Editing a minibinder against tautomerase

The target was a tautomerase, or possibly one domain of it: MPLVNVDLWEGRKVDEKKKLVAGITNLFVEITGCPKEAVTVIIRDVPKHNWGIGGELSSEKFKDE

The starting binder had 87 residues: DEDTVVSRALVRIDAEDGTTYYFLAELIRSGEVRLASGFRVVKGKKEPLTEEEYEEIERIVKSPAMYDVLEALAGGDYQNNIHFNLN

Backbone model:
């Protein structure tokens, strides 16, 4: 059941996600000692208008990017 | 600025004993990775990390694996949530 959930603002390219998945898998192995092959990483791309901080949507709070 | 945060990750670890750990790892422009804050939640109560927990989390944060994660997250000034479920 080694599972890692990652929430990202939408927009990262697949190559960037490959690096992230590899790094997170290695980090999980370091934390737990489990076999690398047992680790599942799920990335959820979240649009800024679905991501609230302090009661405000990120699409409004971070208009400049 | 040399103190500029290049990327950050809010890490949540749900441990098998029911403790939840939260810590914030930051990569700064100098290339240093630091543990910016951390705490645990036990039975709904926020508590400081014990000395042993702090040392273990700092070792994780200073690891090459953490650097690789933070480097992969660089290029955006936004929050990144990473939830490790050990259950």
């Amino acid at each position: 059941m080694p599972l890692v959930n990652v929430d990202l603002w939408e927009g990262r390219k697949v190559d960037e996600k490959k690096k992230l998945v590899a790094g997170i898998t290695n980090l999980f192995v370091e934390i737990t000692g489990c076999p690398k092959e047992a680790v599942t990483v799920i990335i959820r791309d979240v649009p800024k208008h679905n991501w609230g901080i302090g009661g405000e949507l990120s699409s409004e709070k971070f208009k400049d990017e | 600025d040399e103190d500029t945060v290049v990327s950050r990750a809010l890490v949540r670890i749900d441990a098998e004993d029911g403790t939840t750990y939260y810590f914030l790892a930051e990569l700064i422009r100098s290339g240093e990775v630091r543990l910016a804050s951390g705490f645990r939640v036990v039975k709904g109560k926020k508590e400081p990390l014990t000395e042993e927990e702090y040392e273990e989390i700092e070792r994780i944060v200073k690891s090459p694996a953490m650097y690789d994660v933070l480097e992969a997250l660089a290029g955006g000034d936004y929050q990144n949530n990473i939830h490790f479920n050990l259950n």

The site combined a strand edge with a helical face. The binder's last strand paired with target L3, N5 and D7, while its I82, F84 and L86 met a largely hydrophobic surface. Its second helix lay along target K19 to L27, and the following loop reached target W9.

All structures and effects on binding here were computed by a structure prediction model, not measured. Each step edited the template, meaning the best binder so far.

Step 1. I13->K, R59->Y and A74->L changed residues that only grazed target I31, E30 and R12, respectively. Given these edits, the model expected greatly diminished binding. L74 made a backbone hydrogen bond to target R12, but binder A72 lost its own, and binder L86 left target T32. Lysine may have been ill suited to the nonpolar surroundings of position 13, though no edit was isolated.

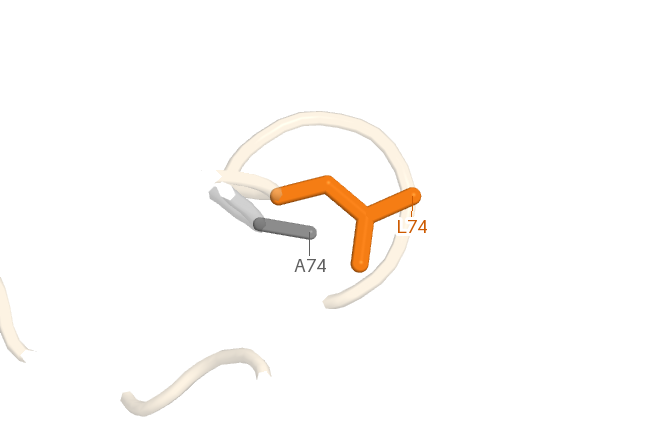
A74->L, with no target residue near enough to draw; close-ups show old side chains in gray, new ones in orange and target residues in blue. Each close-up shows one of several predicted models, with close polar atoms joined by dashes; the text counts only contacts that most of the models share.

Step 2. L73->A shortened a helix residue resting on target L20, and Q79->E charged a loop residue brushing target W51 and I53. Modeling suggested that the binder lost affinity. A73 kept the backbone hydrogen bond to target R12 but no longer reached L20, so lost hydrophobic packing may have contributed.

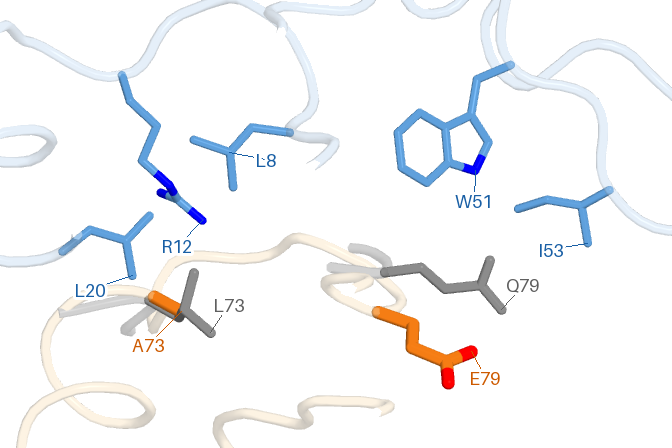
L73->A and Q79->E with target L8, R12, L20, W51 and I53.

Step 3. M66->F replaced a second-helix residue lying against target L27. With this edit, affinity was predicted to hold steady, and the template stayed. The ring touched the same leucine, apparently an even hydrophobic trade, although binder A65 left target N26 and binder F84 left target I31.

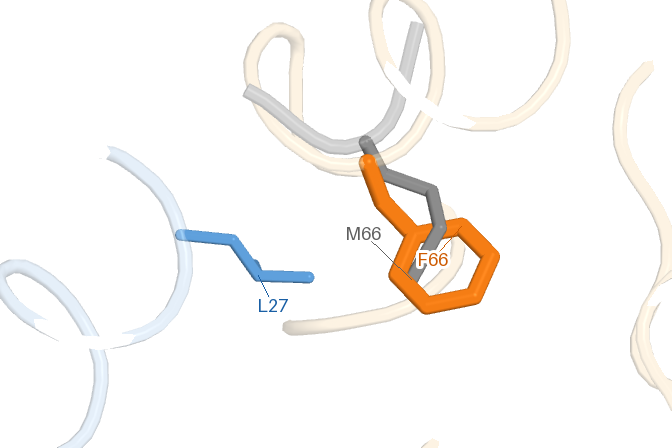
M66->F beside target L27.

Step 4. N81->R altered a strand residue that paired with the backbone of target D7 and touched target W51. Given this edit, the model expected improved binding, and R81 entered the template. Both contacts persisted, and binder Q79 settled against target W9, W51 and I53, although binder A72 lost its bond to target R12. Closer loop packing may explain the gain.

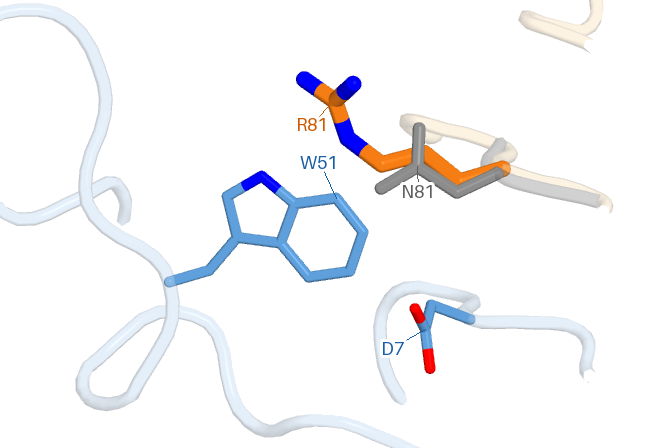
N81->R with target D7 and W51.

Step 5. A72->T enlarged a helix residue touching target K19 and L20, while R81->E reversed the charge beside target D7 and W51. Modeling suggested that the binder retained its affinity, and neither edit was kept. E81 left the tryptophan and brought like charge near the aspartate. New backbone hydrogen bonds, from T72 to target R12 and binder Q79 to target W9, perhaps compensated.

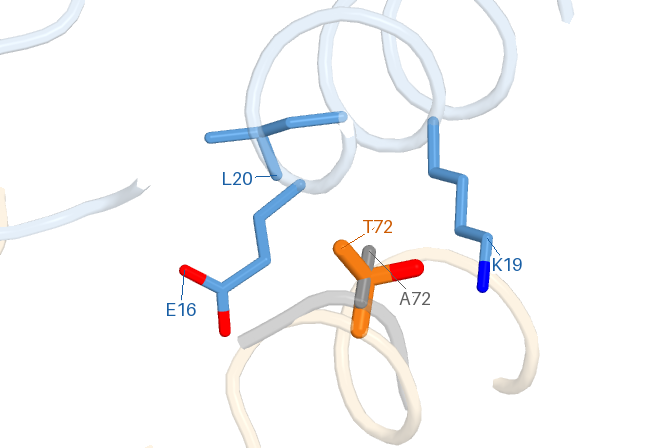
A72->T with target E16, K19 and L20.

Step 6. A72->D placed an acid where alanine met target K19 and L20, and Q79->F placed a ring where glutamine met target W9, W51 and I53. With this pair, affinity was predicted to fall. F79 kept those partners, whereas D72 traded its packing for a backbone bond to target R12. Charge beside a leucine may have cost more than a new salt bridge between binder D77 and target R12 returned.

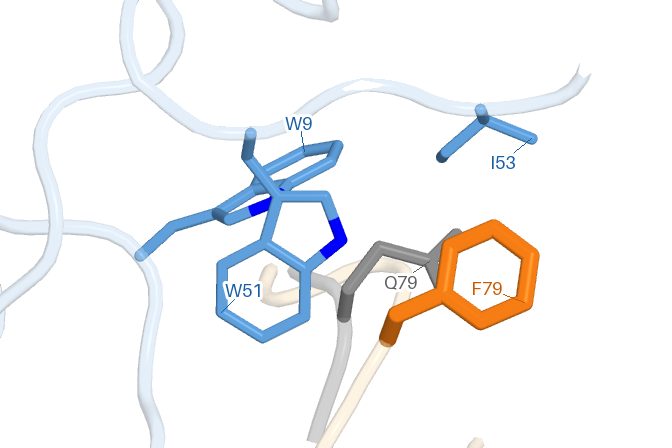
Q79->F with target W9, W51 and I53.

Step 7. L73->V trimmed the side chain on target L20, F84->T removed the ring among target V4, I24, L27, F28 and I31, and N87->F changed the terminal residue paired with target M1. Given these edits, the model expected much weaker binding. It could not place the binder reliably, leaving new contacts unknown. Shrinking two hydrophobic interface residues was a plausible cause.

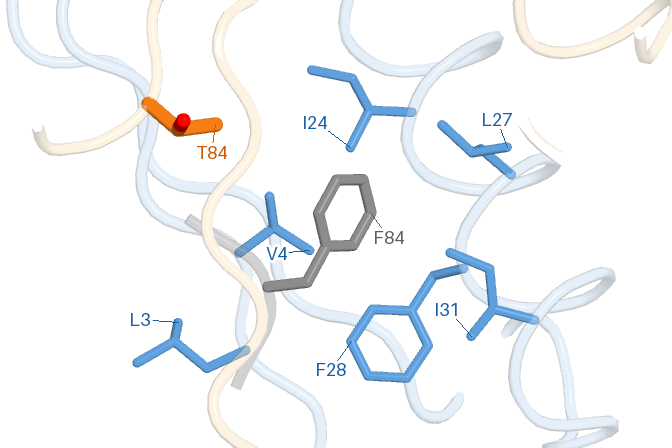
F84->T, laid onto the template's pose, with target L3, V4, I24, L27, F28 and I31.

Step 8. V69->I extended a helix residue on target G23 and I24, while T19->I and Y78->P changed residues that lacked lasting target contacts in this template. Modeling suggested about the same affinity, so the template stood. I69 reached target L27 and P78 met target W9, but binder M66 and Q79 lost those respective partners. The gains and losses may have canceled.

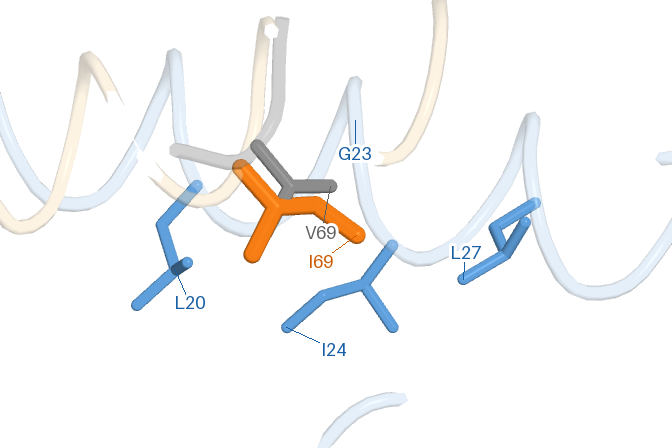
V69->I with target L20, G23, I24 and L27.

Step 9. H83->F replaced the strand residue paired with target N5. With this edit alone, affinity was predicted to fall sharply. The backbone pairing survived, but binder Q79, I82 and F84 lost touch with target W51, I24 and I31, respectively. Histidine's smaller, polar ring probably suited this polar stretch of the target strand better.

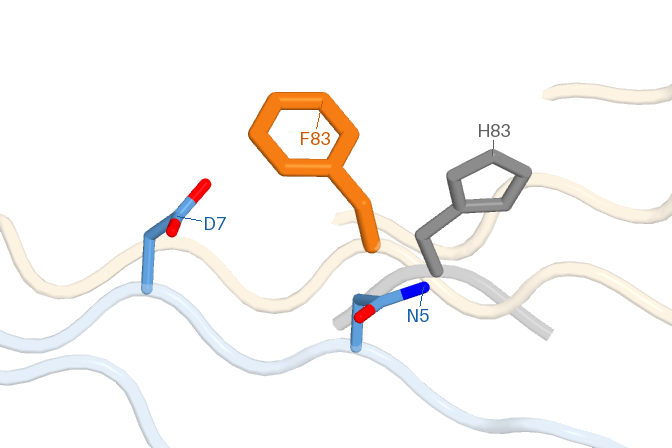
H83->F with target N5 and D7.

Step 10. S63->R changed a loop residue hydrogen-bonded to target E30, and V69->H changed the valine on target G23 and I24. Given both, the model expected greatly diminished binding. No dependable arrangement of the complex emerged. A polar ring may have fitted poorly where the helices met closely, although the arginine could also have been responsible.

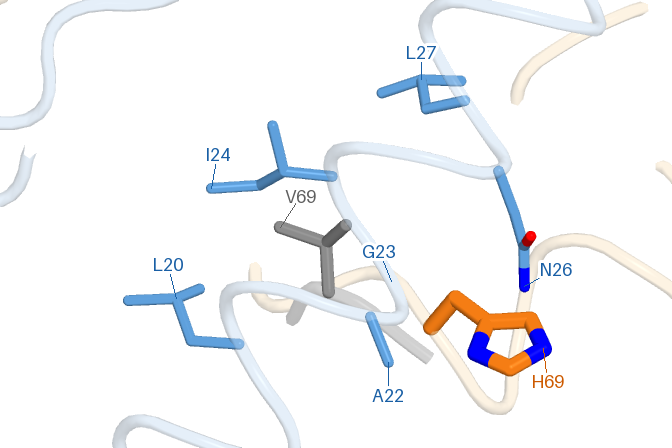
V69->H, laid onto the template's pose, with target L20, A22, G23, I24, N26 and L27.

Step 11. V69->I again extended the residue on target G23 and I24, now with E16->P and K45->V, at loop and strand positions outside the interface. Modeling suggested that the binder gained affinity, and all three joined the template. I69 and binder I60 picked up target L27, while binder M66 released it and binder S63 lost its bond to target E30. Similar shifts had accompanied step 8, so contacts alone did not explain the gain.

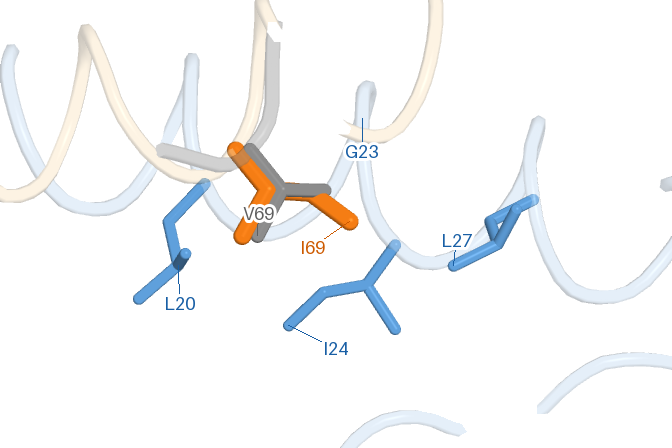
V69->I among target L20, G23, I24 and L27.

Step 12. Y78->P replaced a loop tyrosine that by now rested on target W9. With this edit, affinity was predicted to fall. Proline still touched the tryptophan, but neighboring binder Q79 no longer did. Proline restricts the backbone and may have shifted the loop unfavorably in this template.

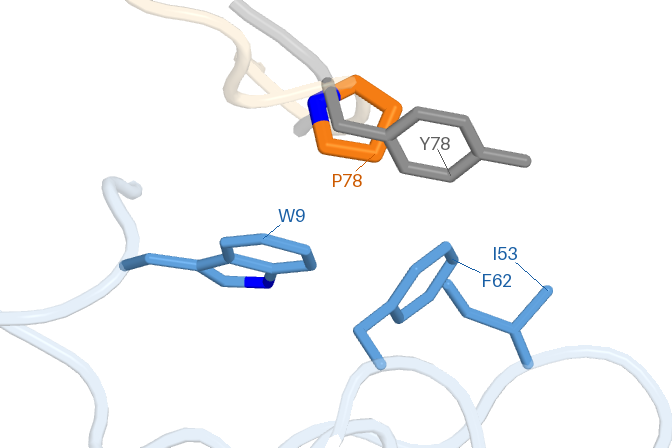
Y78->P with target W9, I53 and F62.

Step 13. Q79->E charged the residue against target W9, W51 and I53, and N87->F changed the backbone partner of target M1. Given these edits, the model expected diminished binding. The contacts were unchanged and offered no explanation. Both variants carrying E79 fared worse, consistent with a cost for charge against nonpolar groups, but neither tested it alone.

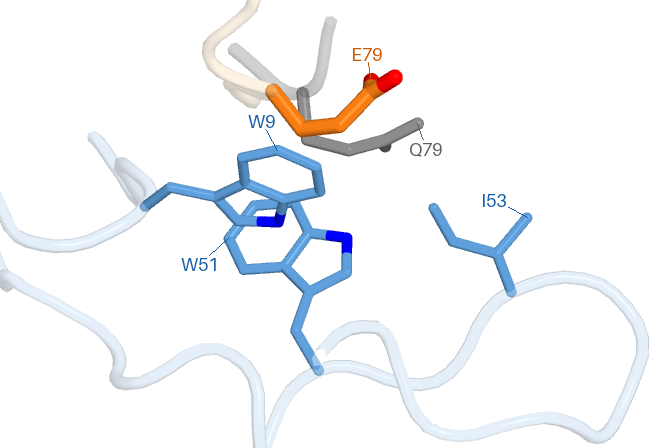
Q79->E with target W9, W51 and I53.

Step 14. I69->M and A72->G altered helix residues that together covered target K19, L20, G23, I24 and L27, while F84->Q replaced the ring on target V4, I24, L27 and F28. Modeling suggested a large loss of affinity. The binder sat differently, with M69 on target L8 and L20, G72 bonded to target R12, and Q84 without a stable partner. Losing the aromatic anchor, or loosening the helix with glycine, could have driven the move.

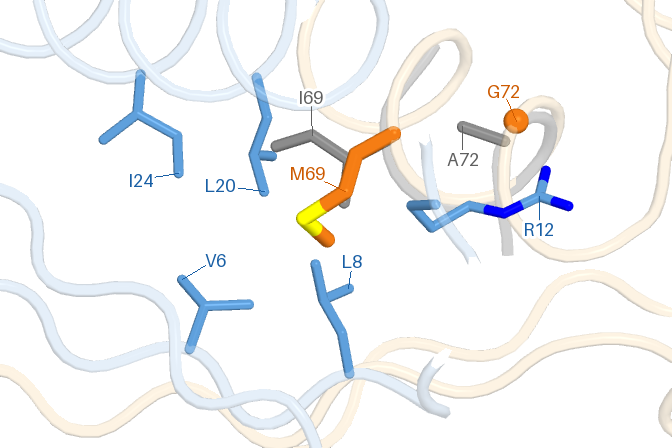
I69->M and A72->G, with the old binder laid onto the new pose, beside target V6, L8, R12, L20 and I24.

Step 15. I13->K changed a residue skimming target I31, and F84->E changed the ring on target V4, I24, L27 and F28. With these edits, affinity was predicted to drop steeply. K13 made no lasting contact, E84 held only target V4 and F28, and binder L86 left target F28 and T32. Charges in and around this hydrophobic patch probably paid heavily for shedding water.

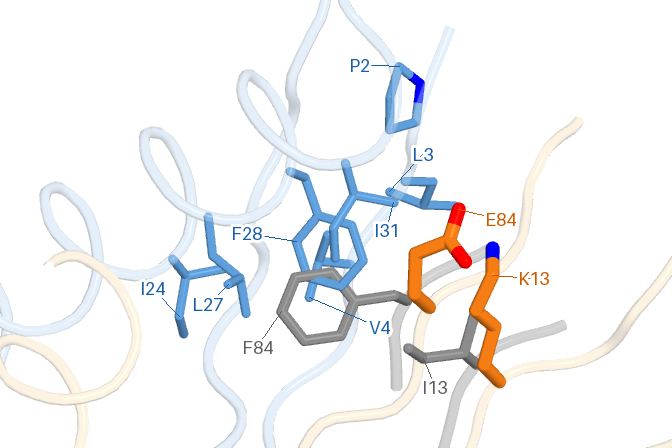
F84->E and I13->K with target P2, L3, V4, I24, L27, F28 and I31.

Step 16. S63->Y enlarged a residue in faint contact with target L27 and E30, and A72->Q enlarged the one on target K19 and L20. Given this pair, the model expected weaker binding. Y63 pressed against both its neighbors and Q72 added a backbone bond to target R12, but binder I60 lost target L27. The extra bulk may have disturbed existing packing even as it added contacts.

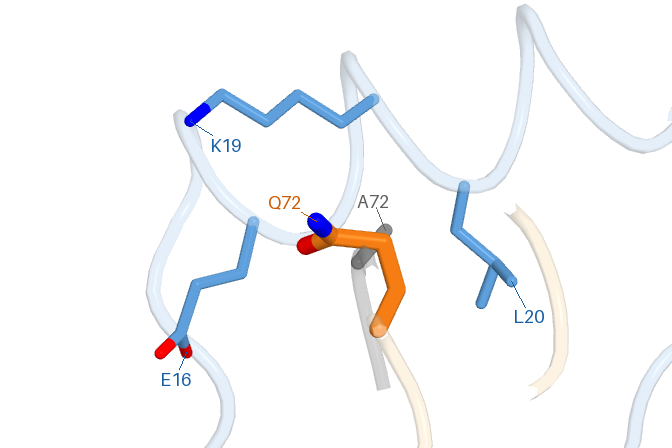
A72->Q with target E16, K19 and L20.

Step 17. L10->H changed a first-strand residue with no regular target partner, and Y78->P again replaced the tyrosine on target W9. Modeling suggested that the binder gained affinity, and both edits were kept. P78 touched target W9 and F62, binder N80 left target L8, and H10 stayed out of the interface. Only H10 distinguished this variant from that of step 12, so it evidently helped alongside proline, perhaps indirectly through the binder's fold.

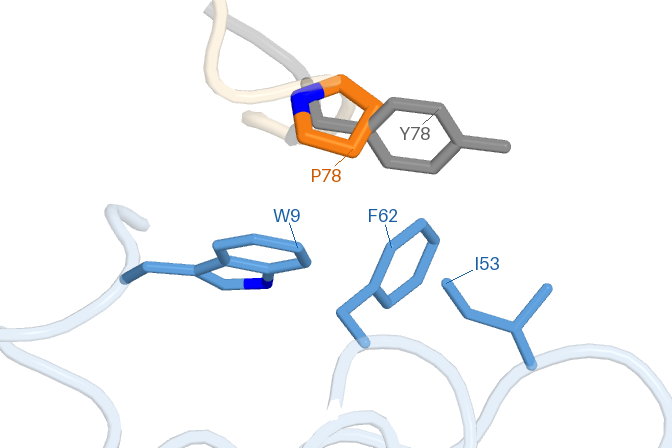
Y78->P beside target W9, I53 and F62.

The best design overall came from step 17: DEDTVVSRAHVRIDAPDGTTYYFLAELIRSGEVRLASGFRVVKGVKEPLTEEEYEEIERIVKSPAMYDILEALAGGDPQNRIHFNLN

It carried L10->H, E16->P, K45->V, V69->I, Y78->P and N81->R. It was predicted to bind far better than the starting design, with a confidently modeled interface.

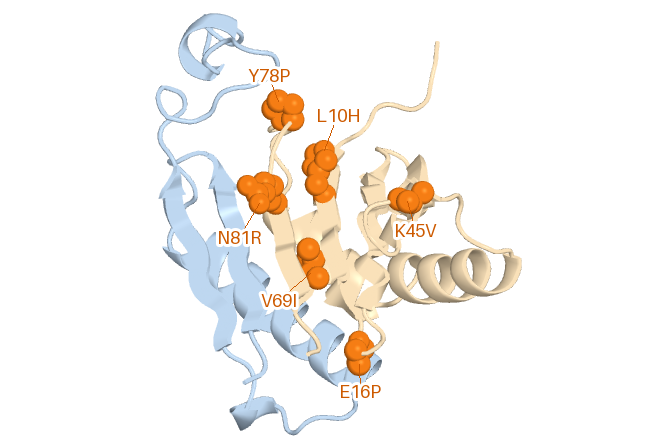
The final complex, with the target in pale blue, the binder in pale orange and side chains that differ from the start as orange spheres.

The predictions favored a binder that paired its strand with the target's through positions 81, 83 and 85, while hydrophobic I82, F84 and L86 covered the adjoining surface. Arginine was favored over asparagine at 81, where it touched target W51 and, in the final model, formed a salt bridge with target D7. Histidine was strongly preferred to phenylalanine at 83.

Against the target helix, the favored binder residues were aliphatic: I60, I69 and L73, with small alanines at 65 and 72. In the binder's loop, neutral Q79 covered target W9, W51 and I53, and D77 formed a salt bridge with target R12. Proline at 78 was part of an improvement only together with H10.

The predictions argued most strongly against phenylalanine at 83 and against variants with a polar or charged residue at 84, lysine at 13 or histidine at 69. They also disfavored variants with a shortened side chain at 73 or an acid at 72 or 79. Apart from the edit at 83, these warnings came from combined edits, but together they suggest keeping well-fitted, uncharged side chains against the target's hydrophobic surface.